The target was the Obg domain of GTPase Obg 1 from Anaplasma marginale.

Target sequence: MSFVDEAKIHVKGGKGGDGCVSFRREKFIEFGGPDGGNGGNGGSVIFIASSAVNTLLYFRYNQHIRAENGKAGSGKGKFGAAGRNRVVEVPVGTQLYDEDGNTLIADLNNIGQQYTVAAGGRGGIGNAQYKSSTNRAPTYFTYGTLGEEHCVLLKLKIV

Starting minibinder sequence: SREERLRAARRALRAFIAFLARDVGDDEQEIMKLGIRFISAVVQRYGESVAEEIVKDFAAWRRQ

Here is the predicted structure of the unmutated complex.
């Protein structure tokens, strides 16, 4: 039986940025139209099998992996920037299991094989997008959603 | 001996930390990427027992 190197980790996608409530400021006009932009999507945590990594040892002592949050929307219709993905190199042959070790989630057997472990949240909607013929100055928005959060068990089978 | 390998690996860690502070700054994605690769190199050169101490030291430095 091959020796198995293991690590339990906590993985969290980035939160989506909130939508913005904003109105244009125009010369000689007391109230401008809505111009709040959407928030950006949060980044995802993506594992990639790499020949540059031969052990899960790093993850035994660095157990929290988070991707970047998306940025909030702004006025002038400006969307918030998407959060950067967190790309994490693991050894070829790394398997991901649920926290209890009972269910195989992914098996990263090939160099360059990728798996999204925790998706980022969606950006919120700004007030500019709620403008309609019956609501020409909407004052509401949506929040960005939380990213996925998982506790997973990494196993590396060594021949 | 293990003590000699550990002393050498700790010197390598100090150099690595200085490099991160000088050339990488606070880019957390790059720090993680380079850290993962550094620990793999320590395993290859000094063995897993030594590398476990090095990864503990690195994690402690990260929390400061």
């Amino acid at each position: 039986m091959s020796f198995v190197d293991e690590a339990k980790i906590h993985v969290k996608g980035g939160k989506g940025g909130d939508g913005c409530v904003s109105f244009r400021r125009e010369k000689f006009i007391e109230f401008g139209g809505p111009d709040g932009g959407n928030g950006g999507n949060g980044g995802s945590v993506i594992f990639i099998a790499s020949s540059a990594v031969n052990t899960l040892l790093y993850f035994r002592y660095n157990q929290h992996i988070r991707a970047e949050n998306g940025k909030a929307g702004s006025g002038k219709g400006k969307f918030g920037a998407a959060g950067r993905n967190r790309v994490v190199e693991v050894p070829v042959g790394t398997q991901l299991y649920d926290e209890d070790g009972n269910t195989l989630i992914a098996d990263l057997n090939n160099i360059g094989q990728q798996y999204t472990v925790a998706a980022g949240g969606r950006g919120g909607i700004g007030n500019a997008q709620y403008k309609s013929s019956t609501n020409r100055a909407p004052t509401y928005f949506t929040y960005g959603t939380l990213g996925e959060e998982h506790c997973v068990l990494l196993k590396l089978k060594i021949v | 001996s293990r003590e000699e390998r550990l002393r050498a690996a700790r010197r390598a860690l100090r150099a690595f930390i200085a490099f991160l502070a000088r050339d990488v700054g606070d880019d957390e994605q790059e720090i993680m990427k380079l850290g993962i690769r550094f620990i793999s190199a320590v395993v290859q050169r000094y063995g897993e027992s030594v590398a476990e101490e090095i990864v503990k030291d690195f994690a402690a430095w990260r929390r400061q």

However plausible they seem, the structures and binding effects described here were computed, not measured.

The first variant, M32Q in the binder's second helix, was predicted to be tolerated, and the starting design remained the current lead. Methionine had rested against the target's Tyr58 and Ile65. Glutamine kept Tyr58 but exchanged Ile65 for hydrogen bonds to the target's Arg86 and Val87 backbone, apparently an even trade.

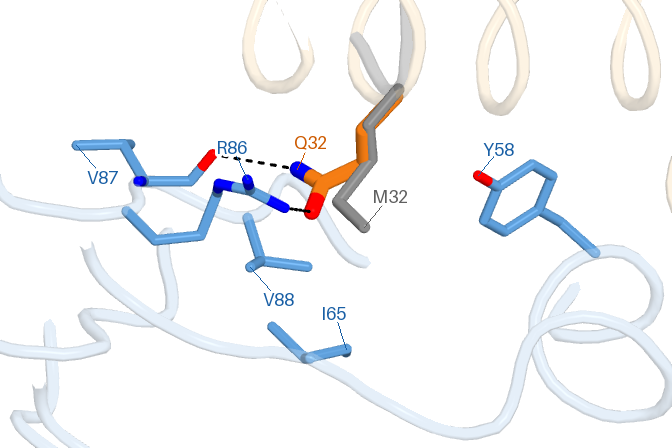
M32Q near target Tyr58, Ile65, Arg86 and Val87, with the old side chain gray, the new one orange and target residues blue. Throughout, dashed lines are the polar contacts of just the one model drawn; the text counts only contacts that most of the models share.

A15E, in the first helix, was predicted to be harmless and was not kept. Neither side chain made lasting contact with the target, which probably explains why the added charge mattered little.

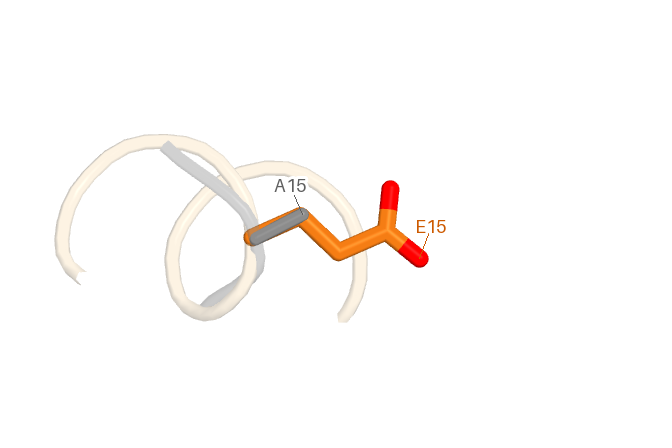
A15E, with no target residue close enough to draw.

K33R, in the second helix, gave a better predicted binder, which became the current lead. Lysine and arginine both only grazed the target's Glu89. Arginine's broader charged group may suit that acidic neighbor, but the contacts did not explain the gain.

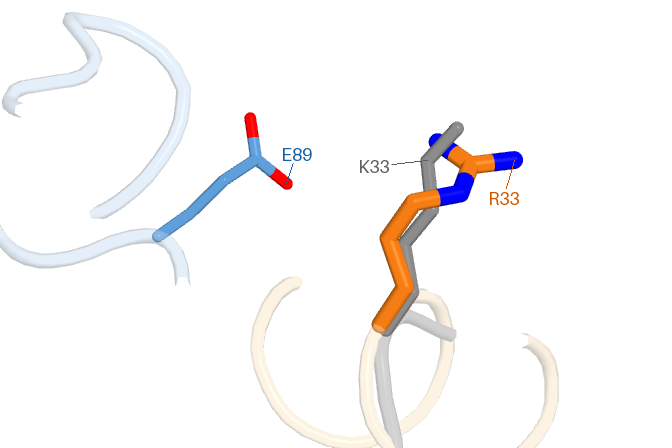
K33R beside target Glu89.

Together, I36V and R37M in the second helix and K56L in the third were predicted to be severely damaging. Ile36 had nestled against the target's Val53, Tyr58 and Phe59, Arg37 had formed a salt bridge with target Glu89, and Lys56 had lain against target Tyr61. The variant could not be placed reliably. Reduced hydrophobic bulk and the missing charge pair were plausible causes, though neither was isolated.

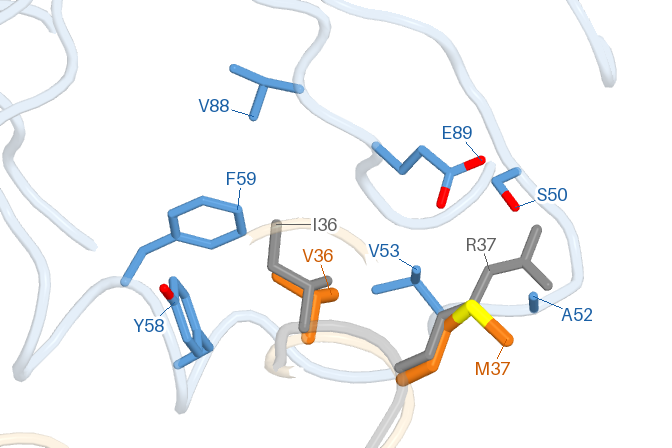
I36V and R37M among target Ala52, Val53, Tyr58, Phe59 and Glu89.

A third-helix variant carrying E52R, F58W and R62N was far inferior by the score. Arg52 still met the target's Leu57 but lost glutamate's packing and hydrogen bond with target Tyr61. Trp58 retained contact with target Tyr58, while the shorter Asn62 gave up arginine's hydrogen bonds to the target's Tyr58 and Asn62. No single substitution could be blamed.

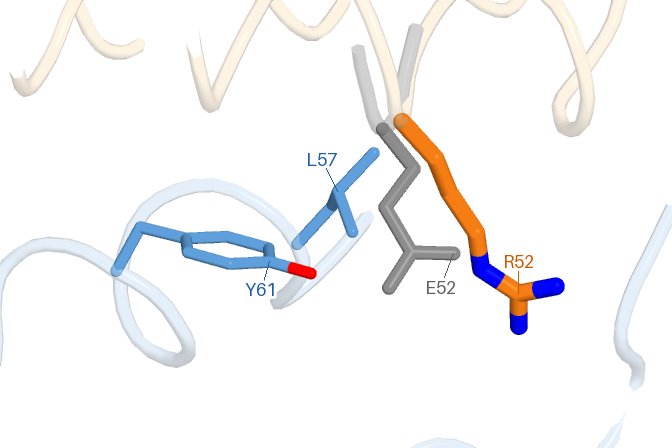
E52R with target Leu57 and Tyr61.

Combining A15E, M32Q and R62L was predicted to be advantageous, and all three joined K33R in the current lead. Gln32 lost methionine's contacts with target Ile65 and Val88 but hydrogen-bonded to target Arg86. Leu62 merely brushed the target's Tyr58 and Asn62, so arginine's hydrogen bonds there appeared dispensable. Although A15E and M32Q had each been neutral earlier, R62L was never tested alone, and the gain could only be assigned to the combination.

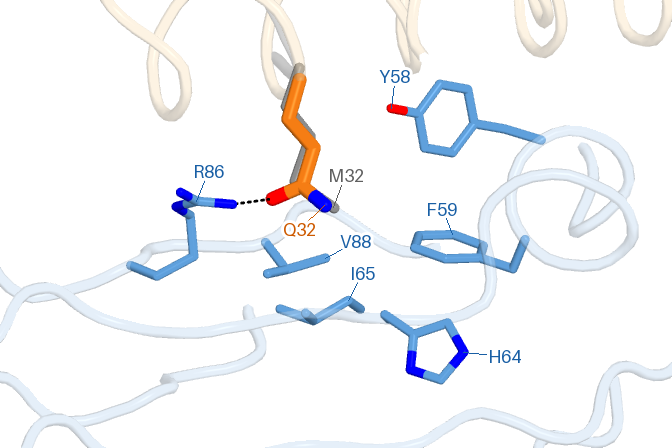
M32Q amid target Tyr58, Ile65, Arg86 and Val88.

With E48A, in the third helix, the design became a much poorer predicted binder. Glu48 had only skimmed the target's Leu57, yet the alanine variant had no dependable binding arrangement. So faint a contact did not account for the loss; the glutamate may have mattered through its charge or by stabilizing the helix.

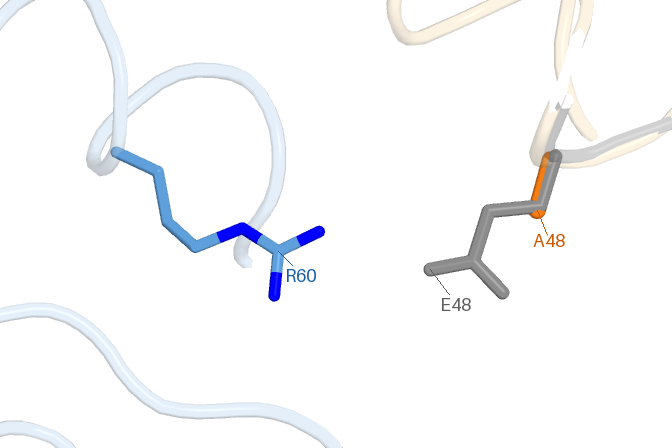
E48A laid onto the earlier design's pose, near target Arg60.

E28K, I36Y and L62M were predicted to be very harmful as a set. Lys28, early in the second helix, lost glutamate's light touch on target Arg86 and brought a like charge into its neighborhood. Tyr36 kept isoleucine's partners and added a hydrogen bond to the target's Thr55 backbone, while Met62 stayed peripheral. However, binder Gln32 stopped packing against target Tyr58, and binder Ile39 against target Leu57. The larger ring may have disturbed its neighbors.

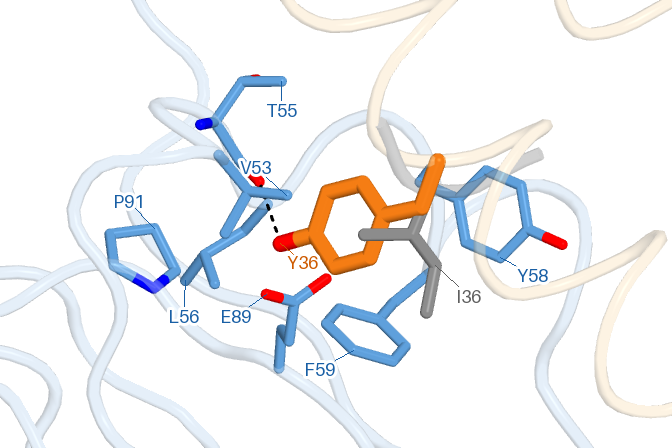
I36Y surrounded by target Val53, Thr55, Tyr58 and Phe59.

On its own, E52F was far inferior by the score. Phenylalanine still leaned on the target's Tyr61 but could not reproduce glutamate's hydrogen bond, and binder Gln29 lost contact with target Arg84. The earlier variant containing E52R had lost the same bond, suggesting that Tyr61 favored an acceptor here over extra bulk.

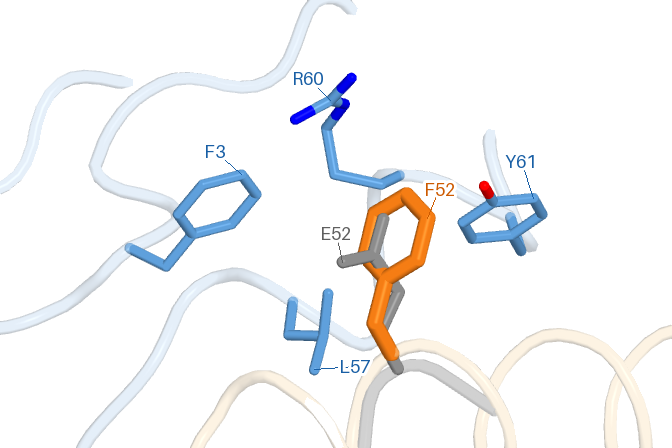
E52F near target Phe3, Leu57, Arg60 and Tyr61.

Q29L and I39L in the second helix, with R63Y in the third, produced a much poorer predicted binder. Leu29 preserved contact with target Arg84 and Arg86, though it offered these charged residues no polar group. Leu39, branched differently from isoleucine, held target Tyr58 but lost Leu57. Tyr63 replaced a glancing contact with target Tyr61 by a hydrogen bond to target Asn62, which evidently did not rescue the combination.

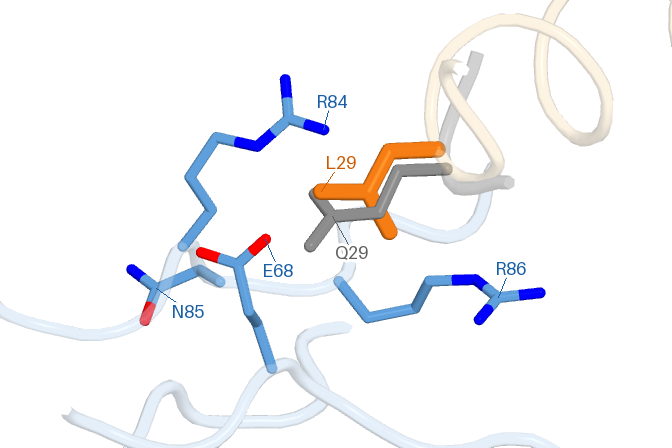
Q29L beside target Glu68, Arg84, Asn85 and Arg86.

The variant with V43A, F58D and L62M was predicted to be damaging. Ala43, in the second helix, kept only target Thr55 among valine's marginal contacts, and Met62 remained at the fringe. Asp58 lost phenylalanine's packing against the target's Tyr58. Replacing an aromatic ring with a small charged group was a likely cost, though it was not tested separately.

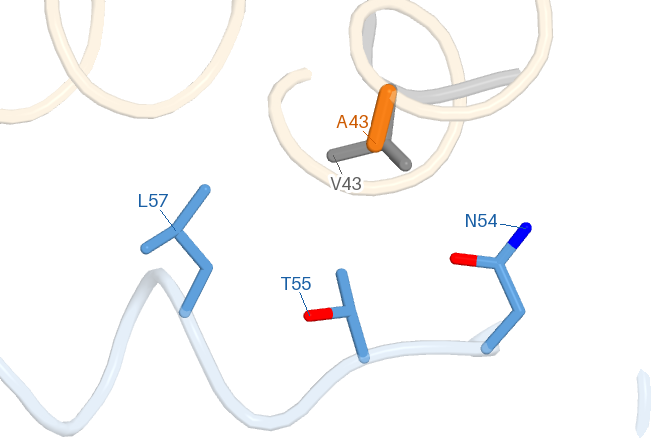
V43A with target Asn54, Thr55 and Leu57.

V55F, in the third helix, was predicted to be highly harmful. Valine had fitted against the target's Leu57 and Tyr61, whereas the phenylalanine variant yielded no trustworthy complex. The space was probably too tight for a ring.

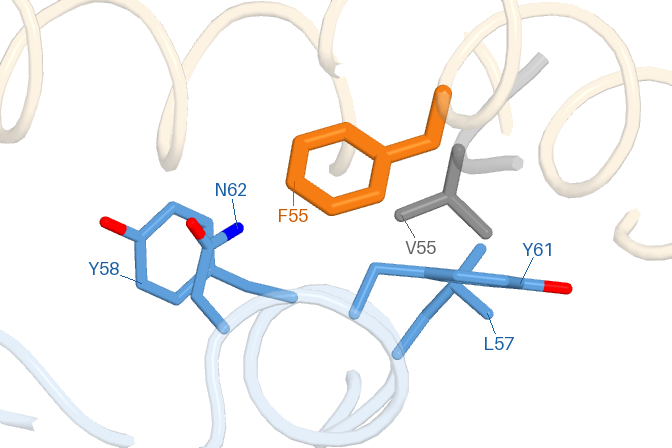
V55F among target Leu57, Tyr58, Tyr61 and Asn62.

S40D, in the second helix, was about level by the score and was not adopted. Like serine, aspartate hydrogen-bonded to both the side chain and backbone of target Asn54, and it added contact with target Val53. Either short polar residue seemed able to serve this loop.

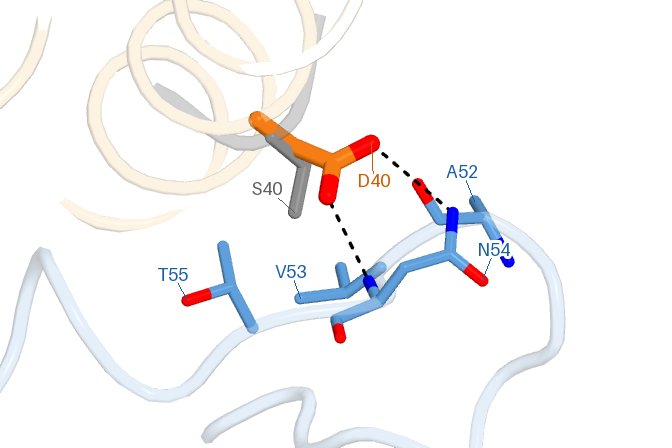
S40D alongside target Ala52, Val53, Asn54 and Thr55.

The third-helix substitution A51N made a far poorer predicted binder. Alanine had scarcely reached the target's Leu57, and with asparagine the binder's placement became uncertain. A larger polar group may have been hard to accommodate beside that leucine, but no reliable structure showed this.

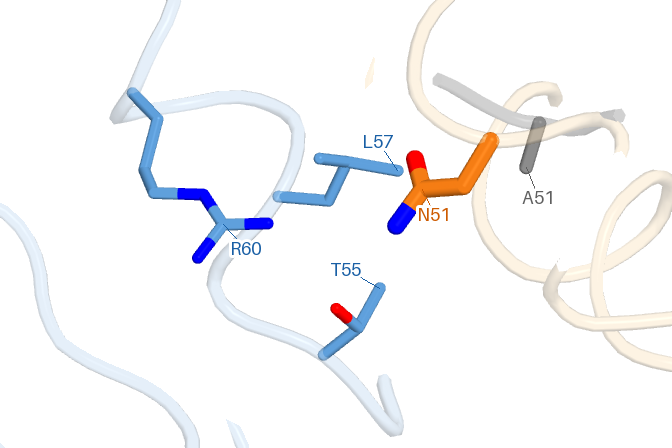
A51N laid onto the earlier design's pose, near target Thr55, Leu57 and Arg60.

Q29Y, G35D and I39L, all in the second helix, were jointly predicted to be harmful. Tyr29 added hydrogen bonds to the backbones of target Glu68 and Arg84, Asp35 pressed on target Tyr58 where glycine had hardly touched it, and Leu39 this time kept both of isoleucine's partners. Elsewhere, binder Ile36, Phe58 and Ala59 lost their respective contacts with target Phe59, Tyr58 and Tyr61. The local gains seemed to come at the expense of the aromatic patch.

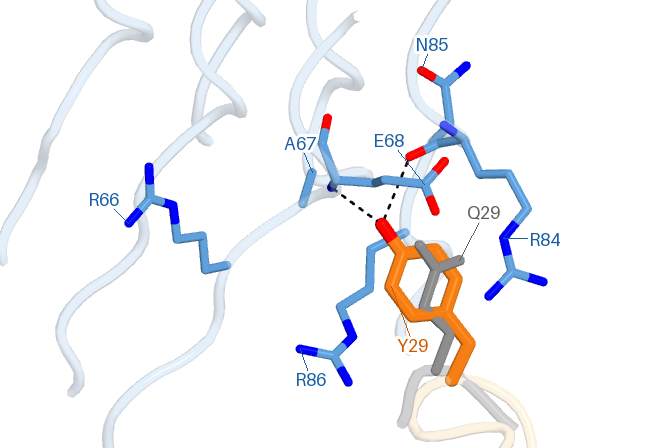
Q29Y near target Glu68, Arg84, Asn85 and Arg86.

V42A, in the second helix, was superior by the score and was carried into the current lead. Neither residue steadily touched the target, but binder Glu52 regained a contact with target Leu57 that had disappeared when A15E, M32Q and R62L were adopted. The smaller side chain may have acted indirectly, letting the helices settle differently.

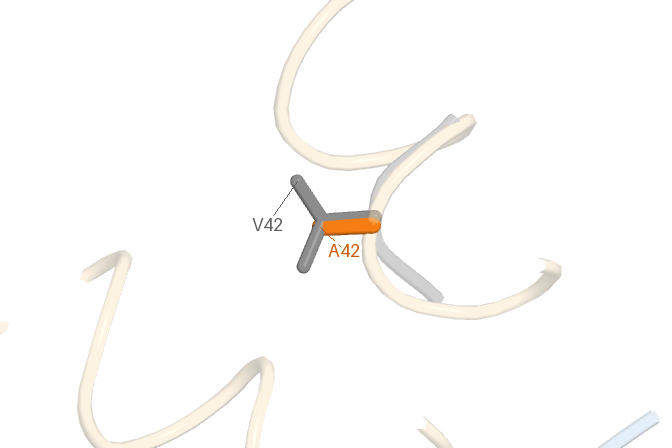
V42A, with no target residue within drawing distance.

R33Q was predicted to be tolerated, leaving the current lead unchanged. Glutamine sat more fully against target Glu89 than arginine had, while binder Gln29 shifted from target Arg86 to Val87. Positive charge at position 33 therefore seemed unnecessary.

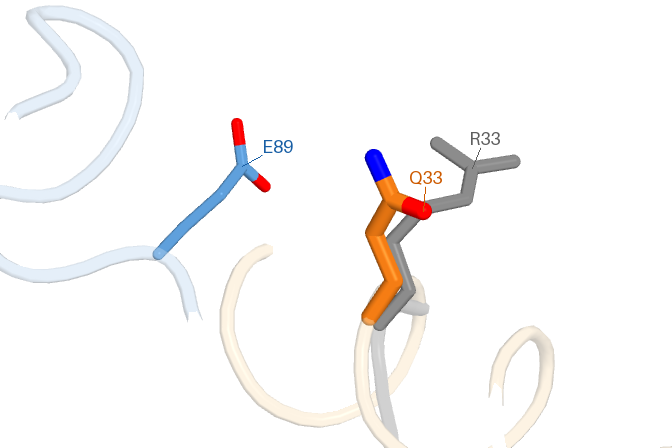
R33Q next to target Glu89.

E28D gave a comparable predicted binder and was not retained. In the current lead, Glu28 formed a salt bridge with target Arg86, which the shorter aspartate hardly reached. A new hydrogen bond from binder Gln29 to the target's Val87 backbone may have compensated.

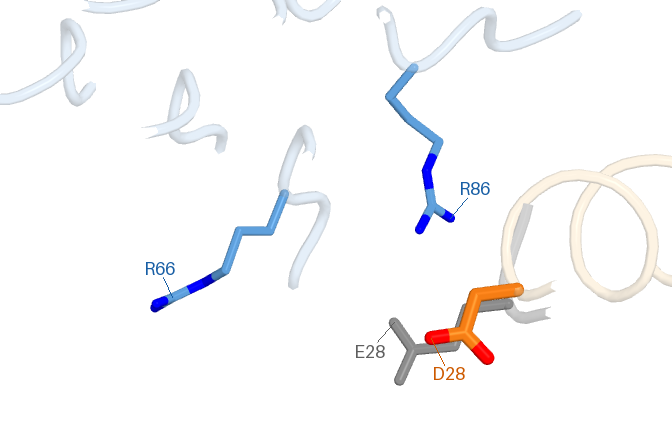
E28D with target Arg66 and Arg86.

The best design overall carried A15E, M32Q, K33R, V42A and R62L. It was a far better predicted binder than the starting design, with a confidently modelled interface.

Final sequence: SREERLRAARRALREFIAFLARDVGDDEQEIQRLGIRFISAAVQRYGESVAEEIVKDFAAWLRQ

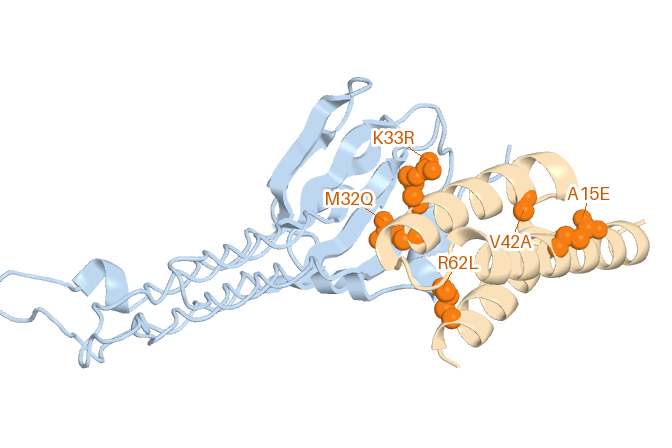
The final complex, with the target pale blue, the binder pale orange and side chains that differ from the start as orange spheres.

The predictions favored a binder whose second and third helices fitted closely over the target's Val53, Leu57, Tyr58, Phe59 and Tyr61. On the binder, that meant branched hydrophobic residues at Ile36 and Ile39, a compact Val55, an aromatic Phe58 and a small Ala51 alongside, with Lys56 and Ala59 also covering target Tyr61. Support for positions 36, 39 and 58 came only from contacts and combined substitutions.

Around this core, the favored contacts were polar: an acceptor at binder Glu52 for target Tyr61, serine or aspartate at position 40 for target Asn54, and binder Arg37 opposite target Glu89. Binder Asp27 and Glu28 paired with target Arg84 and Arg86, while positions 28, 32 and 33 allowed some variation. Away from the interface, alanine was preferred to valine at position 42. The predictions argued against enlarging binder positions 51 or 55, removing the glutamates at 48 or 52, and gaining hydrogen bonds at the price of the central hydrophobic packing.